A nanobody against an archaeal SCP2 domain-containing protein

The site on this archaeal SCP2 domain-containing protein posed a problem of mixed chemistry. Its helices displayed leucines, a methionine and a tyrosine beside lysines, an aspartate and a short loop, so a binder had to cover nonpolar surface while accommodating polar neighbours. All structures and binding outcomes here were computed predictions, and none was measured experimentally.

The target sequence was: MKDTLQQLVLKVNKKFQDDPKYREKLKDVKKSVNLEFDGKDNYHFYLENAHLSDVEEGKIDADVNVMVSSEVFSKILSKEIDPLTAYLTKQIKIKASLMDKLLISDLLK

The starting nanobody sequence was: EVQLLESGGGEVQPGGSLRLSCAASGSGSKFYFSSWYRQAPGKQREWVSTIIFNGRILYAESVKGRFTISRDNAKNTLYLQMSSLRAEDTAVYYCARMEESPDGKDEEKKYWGQGTLVTVKP

Predicted complex (target, then binder):
């Protein structure tokens, strides 16, 4: 899972690099993110200055906390299910502000 | 304290139409997610449709093309226009509206209506 998350981070960072609108929207944003997989495996990273840090192992008390199964996460990455639809149908649990939930959905399009 | 009241349920023939309404009262809270859910007898409550404050609309696959969600912000009212109704649409329909948690780390405040029964005759 760590390698999968790191590839996602690289893809999102490339999106930030390629699209000035994200850089402008996120220039003053500082957030932490924790993902818990299958009720046991935790990873975290940071968003600062329109850039995602590398993925680290371990659980933190983050601004954005995501709890999901590896299976559902793979479906989200493959675009089999929209992240907000997964949230609304309780296939994923997201503890975050509503604006951050919308940002997550937009970044995973 | 926000209170939600659904109306518009009733009995209808297959292929018929109903319009559900959900009026909100009690506070001036801004609702970021406004949703319809339904629960058929003996089943778990399932998500039907959501309209987000920015106008984005989502539908469950089972209702796409048949149901239309809308809102009137001036009346603080959420609507569900149901068309081409089928027996499997028989359920109690619930309005749910969510506002942002003050600190962004807790679960959002969710408000539920009491439900309105929709029966599609066999």
């Amino acid at each position: 899972m760590k390698d999968t998350l790191q590839q996602l981070v690289l893809k999102v960072n490339k999106k930030f690099q390629d699209d000035p609108k994200y850089r402008e929207k996120l220039k003053d944003v500082k957030k932490s993110v924790n993902l818990e997989f299958d009720g046991k495996d935790n990873y975290h990273f940071y968003l600062e200055n329109a850039h995602l840090s590398d993925v680290e192992e371990g659980k933190i008390d983050a601004d954005v906390n995501v709890m999901v199964s590896s299976e559902v996460f793979s479906k989200i990455l493959s675009k089999e299910i929209d992240p907000l639809t997964a949230y609304l149908t309780k296939q994923i649990k997201i503890k975050a502000s509503l604006m951050d939930k919308l940002l997550i959905s937009d970044l995973l399009k | 304290e926000v209170q939600l009241l659904e109306s518009g349920g009733g009995e209808v023939q297959p292929g018929g139409s109903l319009r559900l309404s959900c009026a909100a009262s009690g506070s001036g809270s801004k609702f970021y997610f406004s949703s319809w859910y339904r629960q058929a007898p003996g089943k778990q409550r399932e998500w039907v449709s959501t309209i987000i404050f920015n106008g984005r609309i989502l539908y469950a696959e089972s209702v796409k093309g048949r149901f239309t969600i809308s809102r009137d912000n001036a009346k603080n009212t959420l609507y569900l226009q149901m068309s081409s109704l089928r027996a499997e649409d028989t359920a109690v329909y619930y309005c749910a509206r969510m506002e942002e948690s003050p600190d962004g780390k807790d679960e959002e405040k969710k408000y539920w209506g009491q439900g309105t029964l929709v029966t599609v005759k066999p």

Residues are numbered sequentially along each chain, without an antibody numbering scheme. At the start, the binder's CDR1 and CDR2 loops covered the target's leucines, framework residues W47 and T50 lay against target L88, and CDR3 reached the region around target L98.

The first design, M98E/D106G/E108P in CDR3, ranked higher than the start. P108 kept contact with target L98 but gave up the glutamate's hydrogen bond to target Y87 and salt bridge to K101. Binder E98 and G106 made only glancing contacts. Elsewhere, binder E100 gained hydrogen bonds to the backbone of target L98 and M99, and E107 settled against target K95. Proline and glycine may have reshaped the loop to allow this. All three mutations were carried forward.

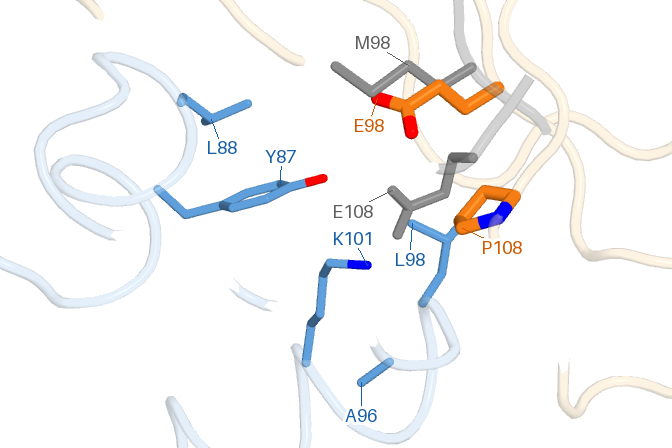
E108P and M98E near target Y87, L98 and K101, with old side chains gray, new ones orange and target residues blue. In every panel, a dashed line is a polar contact in that particular model; only those that persist from model to model count as bonds in the text.

With F33R/R56Q/G106H, the modelled interface deteriorated sharply, and the binder could not be placed reliably. F33 in CDR1 had covered target L84, L98 and L102, while R56 in CDR2 had bonded to target D82 and S105. Putting a charge among leucines and removing a salt bridge were both plausible costs.

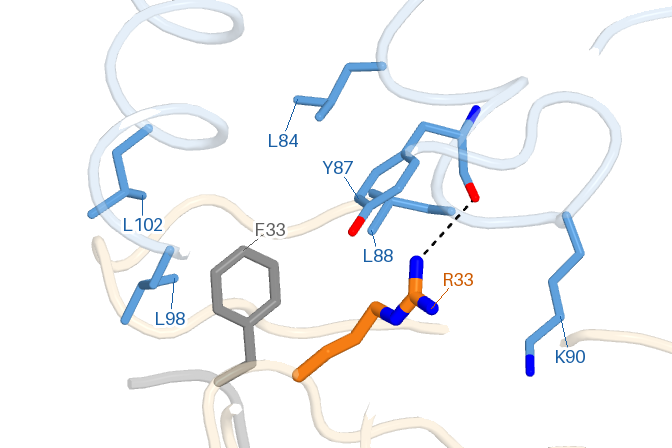
F33R among target L84, L98 and L102.

The predicted effect of T50I/E99V was strongly positive, making this the best design so far. I50 rested on target L88 as threonine had, and V99 in CDR3 only grazed target L98, like the glutamate before it. Binder P108 gained contact with target S97, while W47 lost target T85. These small shifts did not explain so large a gain.

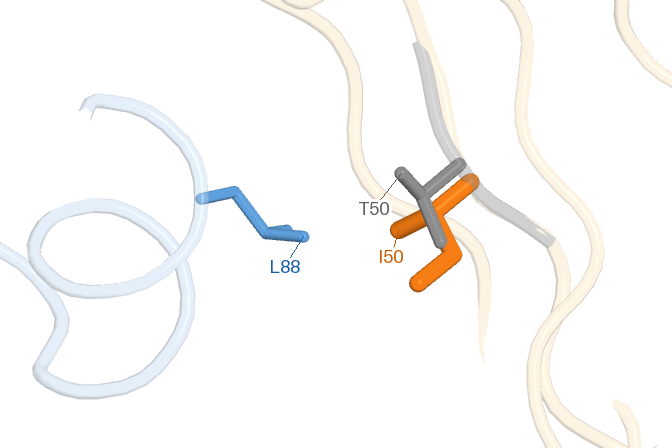
T50I beside target L88.

F31R/V99E ranked about level with that design and was not kept. In CDR1, R31 reached target M99, where phenylalanine had made no steady contact, but Y32 lost target L98 and M99. Binder position 99 remained peripheral, and E98 and E107 gained polar contacts. Gains and losses may have cancelled.

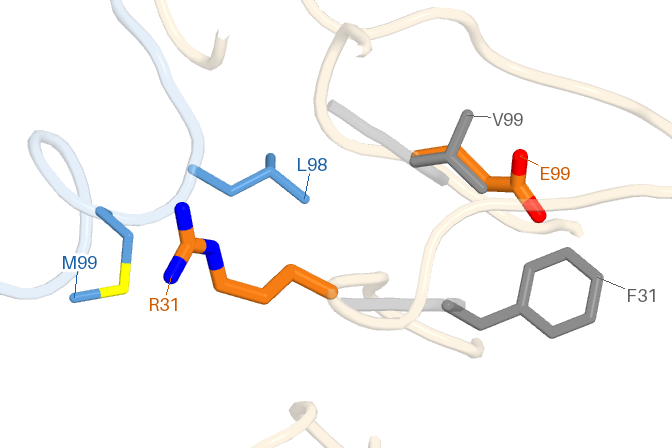
F31R and V99E near target L98 and M99, with the old binder laid onto the new pose.

Y32W/G104P ranked far lower, yielding no dependable model of the complex. Binder Y32 had lain against target L98 and M99, and G104 in CDR3 had brushed target S97. The larger ring may have crowded the site, or proline may have blocked a backbone shape open to glycine.

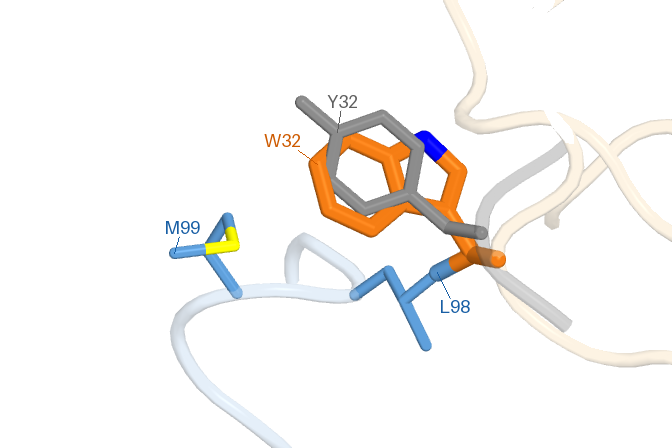
Y32W beside target L98 and M99.

The modelled interface improved with F31R/I50T, which became the best design so far. R31 again met target M99 as Y32 lost its contacts, and the restored T50 still lay on target L88. Binder W47 regained target T85, F53 reached target L98, and E98 formed a hydrogen bond to target Y87. Neither mutation could be credited alone, but isoleucine at position 50 was evidently dispensable.

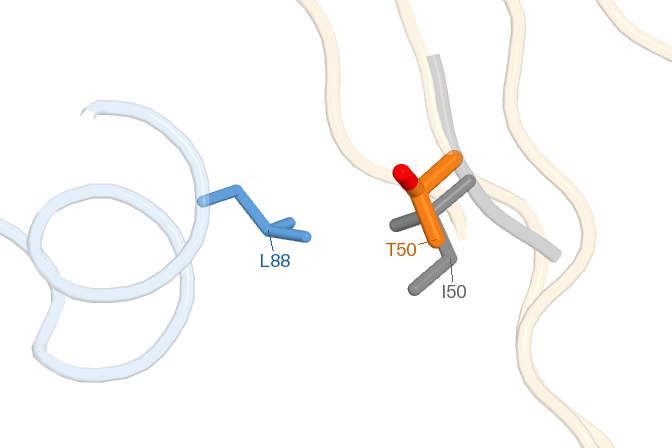
I50T beside target L88.

For T50Y/P108E, the predicted effect was strongly negative, and no reliable binding mode emerged. T50 had contacted target L88, and P108 target L98. Tyrosine may have been too bulky for a position that accepted threonine and isoleucine, while losing proline may have loosened CDR3.

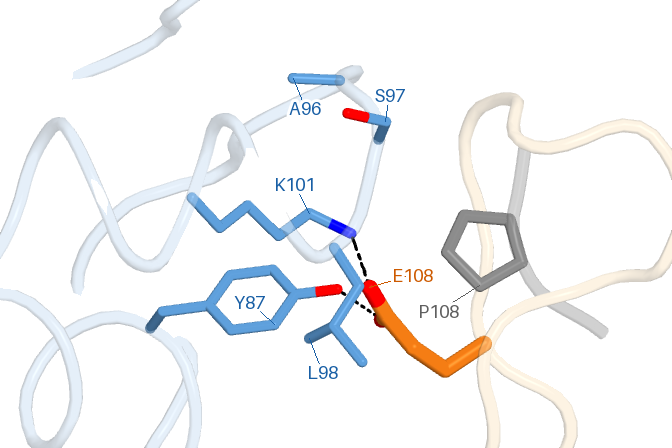
P108E near target Y87, L98 and K101.

R31H/I52L left the ranking essentially unchanged and was set aside. Histidine lay against target M99 as arginine had. In CDR2, L52 exchanged isoleucine's firm contact with target L102 for light contacts with L84 and L102. Both positions appeared to allow some variation in shape.

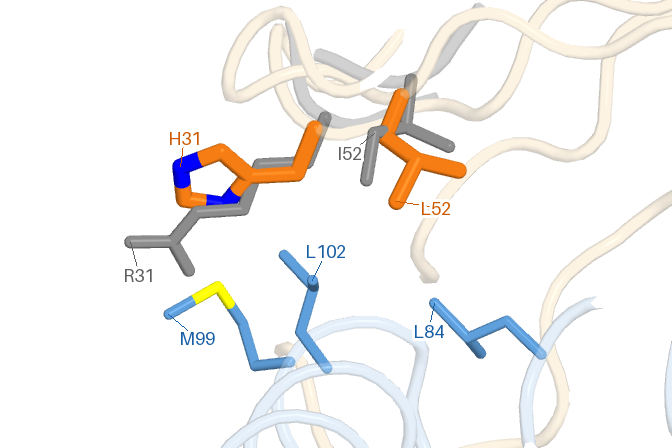
R31H and I52L near target L84, M99 and L102.

T50F/E100T/E107N ranked far lower, with the binder's placement left uncertain. E100 had hydrogen-bonded to the backbone of target L98 and M99, and E107 to that of target A96. Shorter, neutral side chains might not have reached these groups, although another aromatic ring beside target L88 offered an equally plausible explanation.

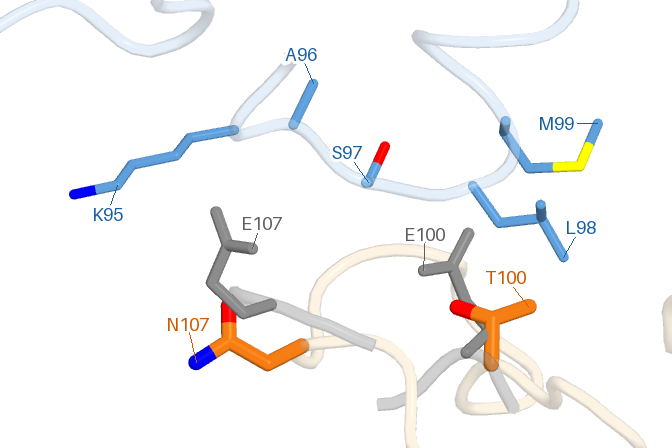
E100T and E107N along target K95 to M99.

Under L58S/E107D, the modelled interface deteriorated. In CDR2, serine lost the leucine's contact with target L84 and only skimmed L88. Aspartate, one methylene shorter than glutamate, lost the hydrogen bond to target A96 and most of the contact with K95. Both side chains seemed too short, and new contacts from binder F33 and E98 did not compensate.

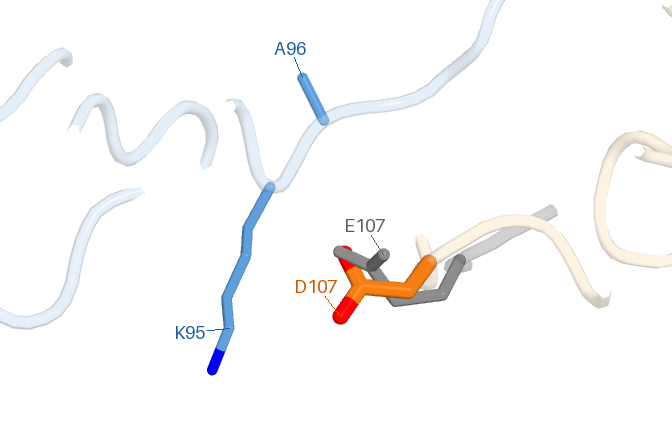
E107D beside target K95 and A96.

The predicted effect of R31K/K110I was negative. Lysine preserved the contact with target M99, and CDR3 position 110 had no steady target contact before or after. Despite some gains elsewhere, binder E100 lost its hydrogen bond to target M99, and E107 lost its hold on target K95 and A96, suggesting an indirect shift of CDR3.

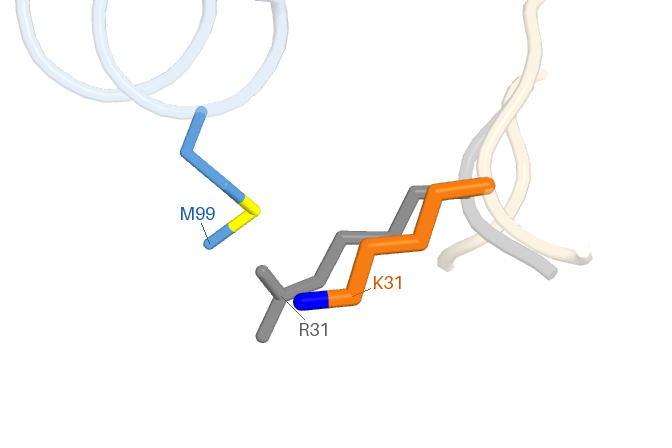
R31K beside target M99.

E98A/E100W ranked far below the best design so far. Alanine lost the hydrogen bond to target Y87, while tryptophan lay on target L98 without the glutamate's backbone hydrogen bonds. Binder R31 and F53 also lost target M99, and I52 lost target L102. Nonpolar bulk appeared to be a poor substitute for these polar anchors.

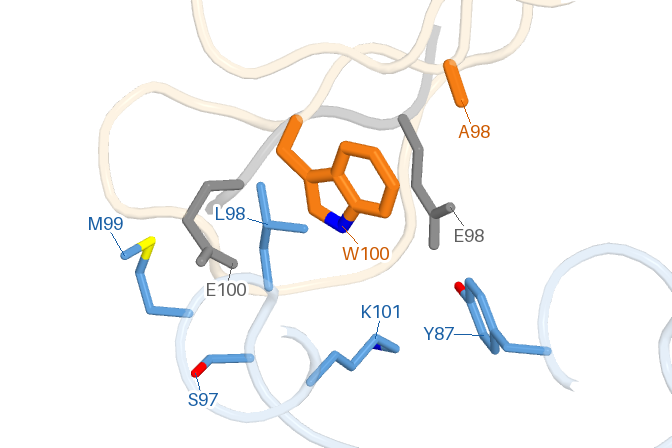
E100W and E98A near target Y87, L98 and M99.

The modelled interface deteriorated greatly with R31Y/P108E. Tyrosine made no steady contact where arginine had met target M99. E108 recovered its original bonds to target Y87 and K101, but target L98 lost close contact with binder positions 53, 98 and 108, along with its hydrogen bond to E100. Enclosing that leucine may have mattered more than adding a salt bridge.

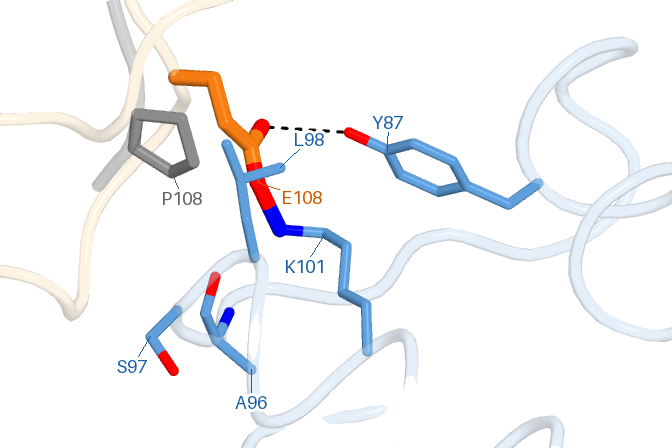
P108E near target Y87, L98 and K101.

F33I/L58S had a strongly negative predicted effect. The phenylalanine ring had covered target L98 and L102, whereas isoleucine only grazed L88 and L98. Serine again gave up close contact with target L84. The fall exceeded that of the other L58S design, hinting that the ring mattered, though the accompanying mutations differed.

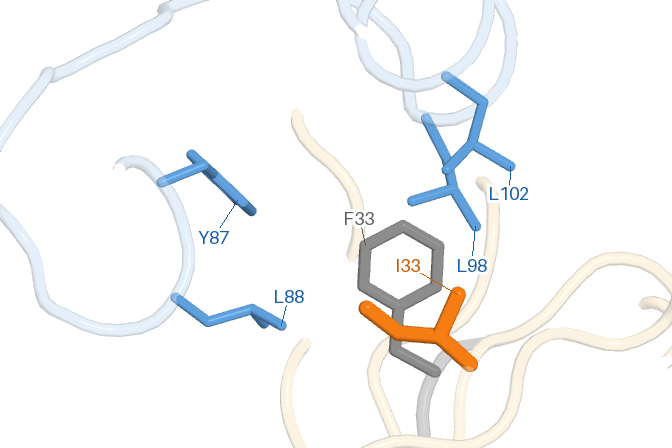
F33I among target L88, L98 and L102.

For G104N/G106E, the predicted effect was neutral, and the pair was not adopted. Both CDR3 glycines had lightly touched target S97. Asparagine continued to do so, while glutamate made no steady contact, consistent with positions at the rim of the interface.

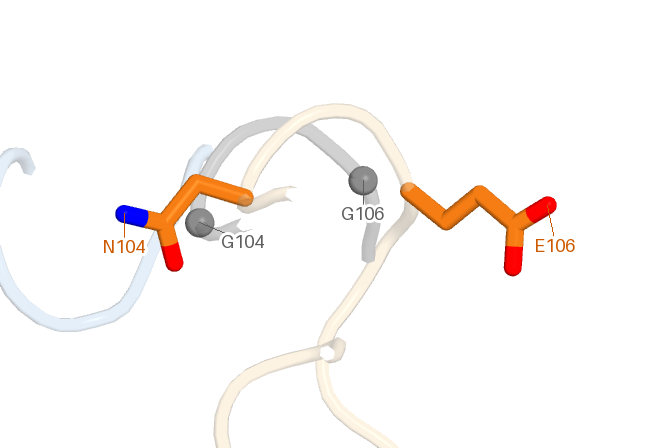
G104N and G106E, with no target residue close enough to be drawn.

E98L/E100T ranked far lower and gave no trustworthy arrangement of the complex. Leucine could not reproduce the side-chain hydrogen bond from binder E98 to target Y87, and threonine probably lacked the reach of E100 toward the target backbone. As both glutamates changed together, their contributions remained unseparated.

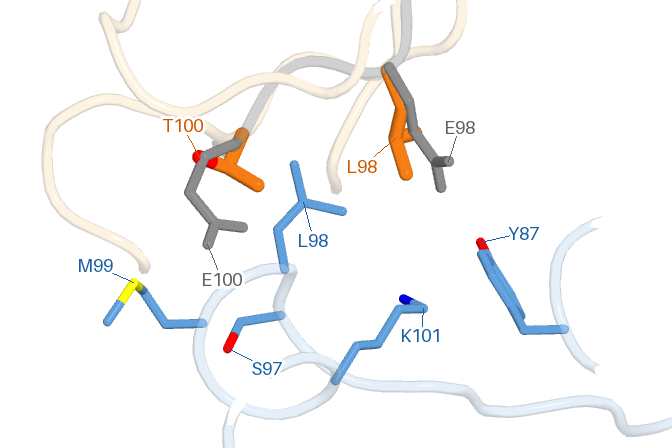
E100T and E98L near target Y87, L98 and M99, with the variant laid onto the earlier design's pose.

The best design overall was the one produced by F31R/I50T. It differed from the start by F31R/M98E/E99V/D106G/E108P, ranked far higher, and had a confidently predicted interface.

Its sequence was: EVQLLESGGGEVQPGGSLRLSCAASGSGSKRYFSSWYRQAPGKQREWVSTIIFNGRILYAESVKGRFTISRDNAKNTLYLQMSSLRAEDTAVYYCAREVESPDGKGEPKKYWGQGTLVTVKP

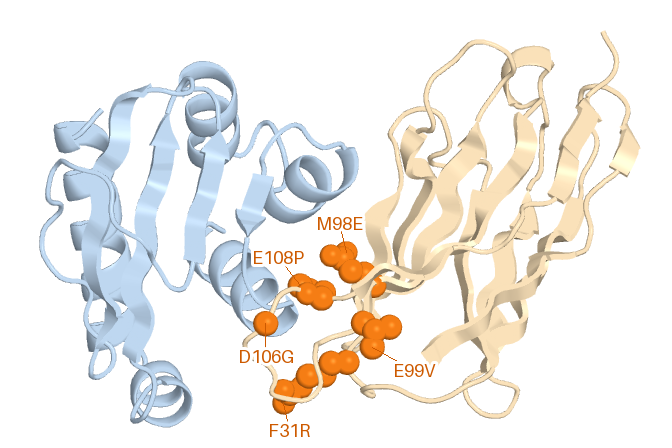
The whole final complex, with the target pale blue, the binder pale orange and side chains differing from the start as orange spheres.

The predictions favored a largely nonpolar cover for the target's helices: aromatic F33 and F53 over target L98 and L102, aliphatic I52 and L58 against target L102 and L84, and W47 with a compact residue at position 50 against target L88. Arginine or histidine at binder position 31 suited target M99. In CDR3, they favored proline at 108 against target L98 and glutamates at 98, 100 and 107, long enough to hydrogen-bond to target Y87 and the backbone of A96, L98 and M99.

Since mutations always came in groups, the cautions remain inferences. The predictions favored avoiding aromatic bulk at binder position 50, a charged or smaller residue at 33, serine at 58, glutamate at 108, the Y32W/G104P pair, and replacement of the anchoring glutamates. An added salt bridge to target K101 appeared in several lower-ranked designs and was not enough to offset losses among these contacts.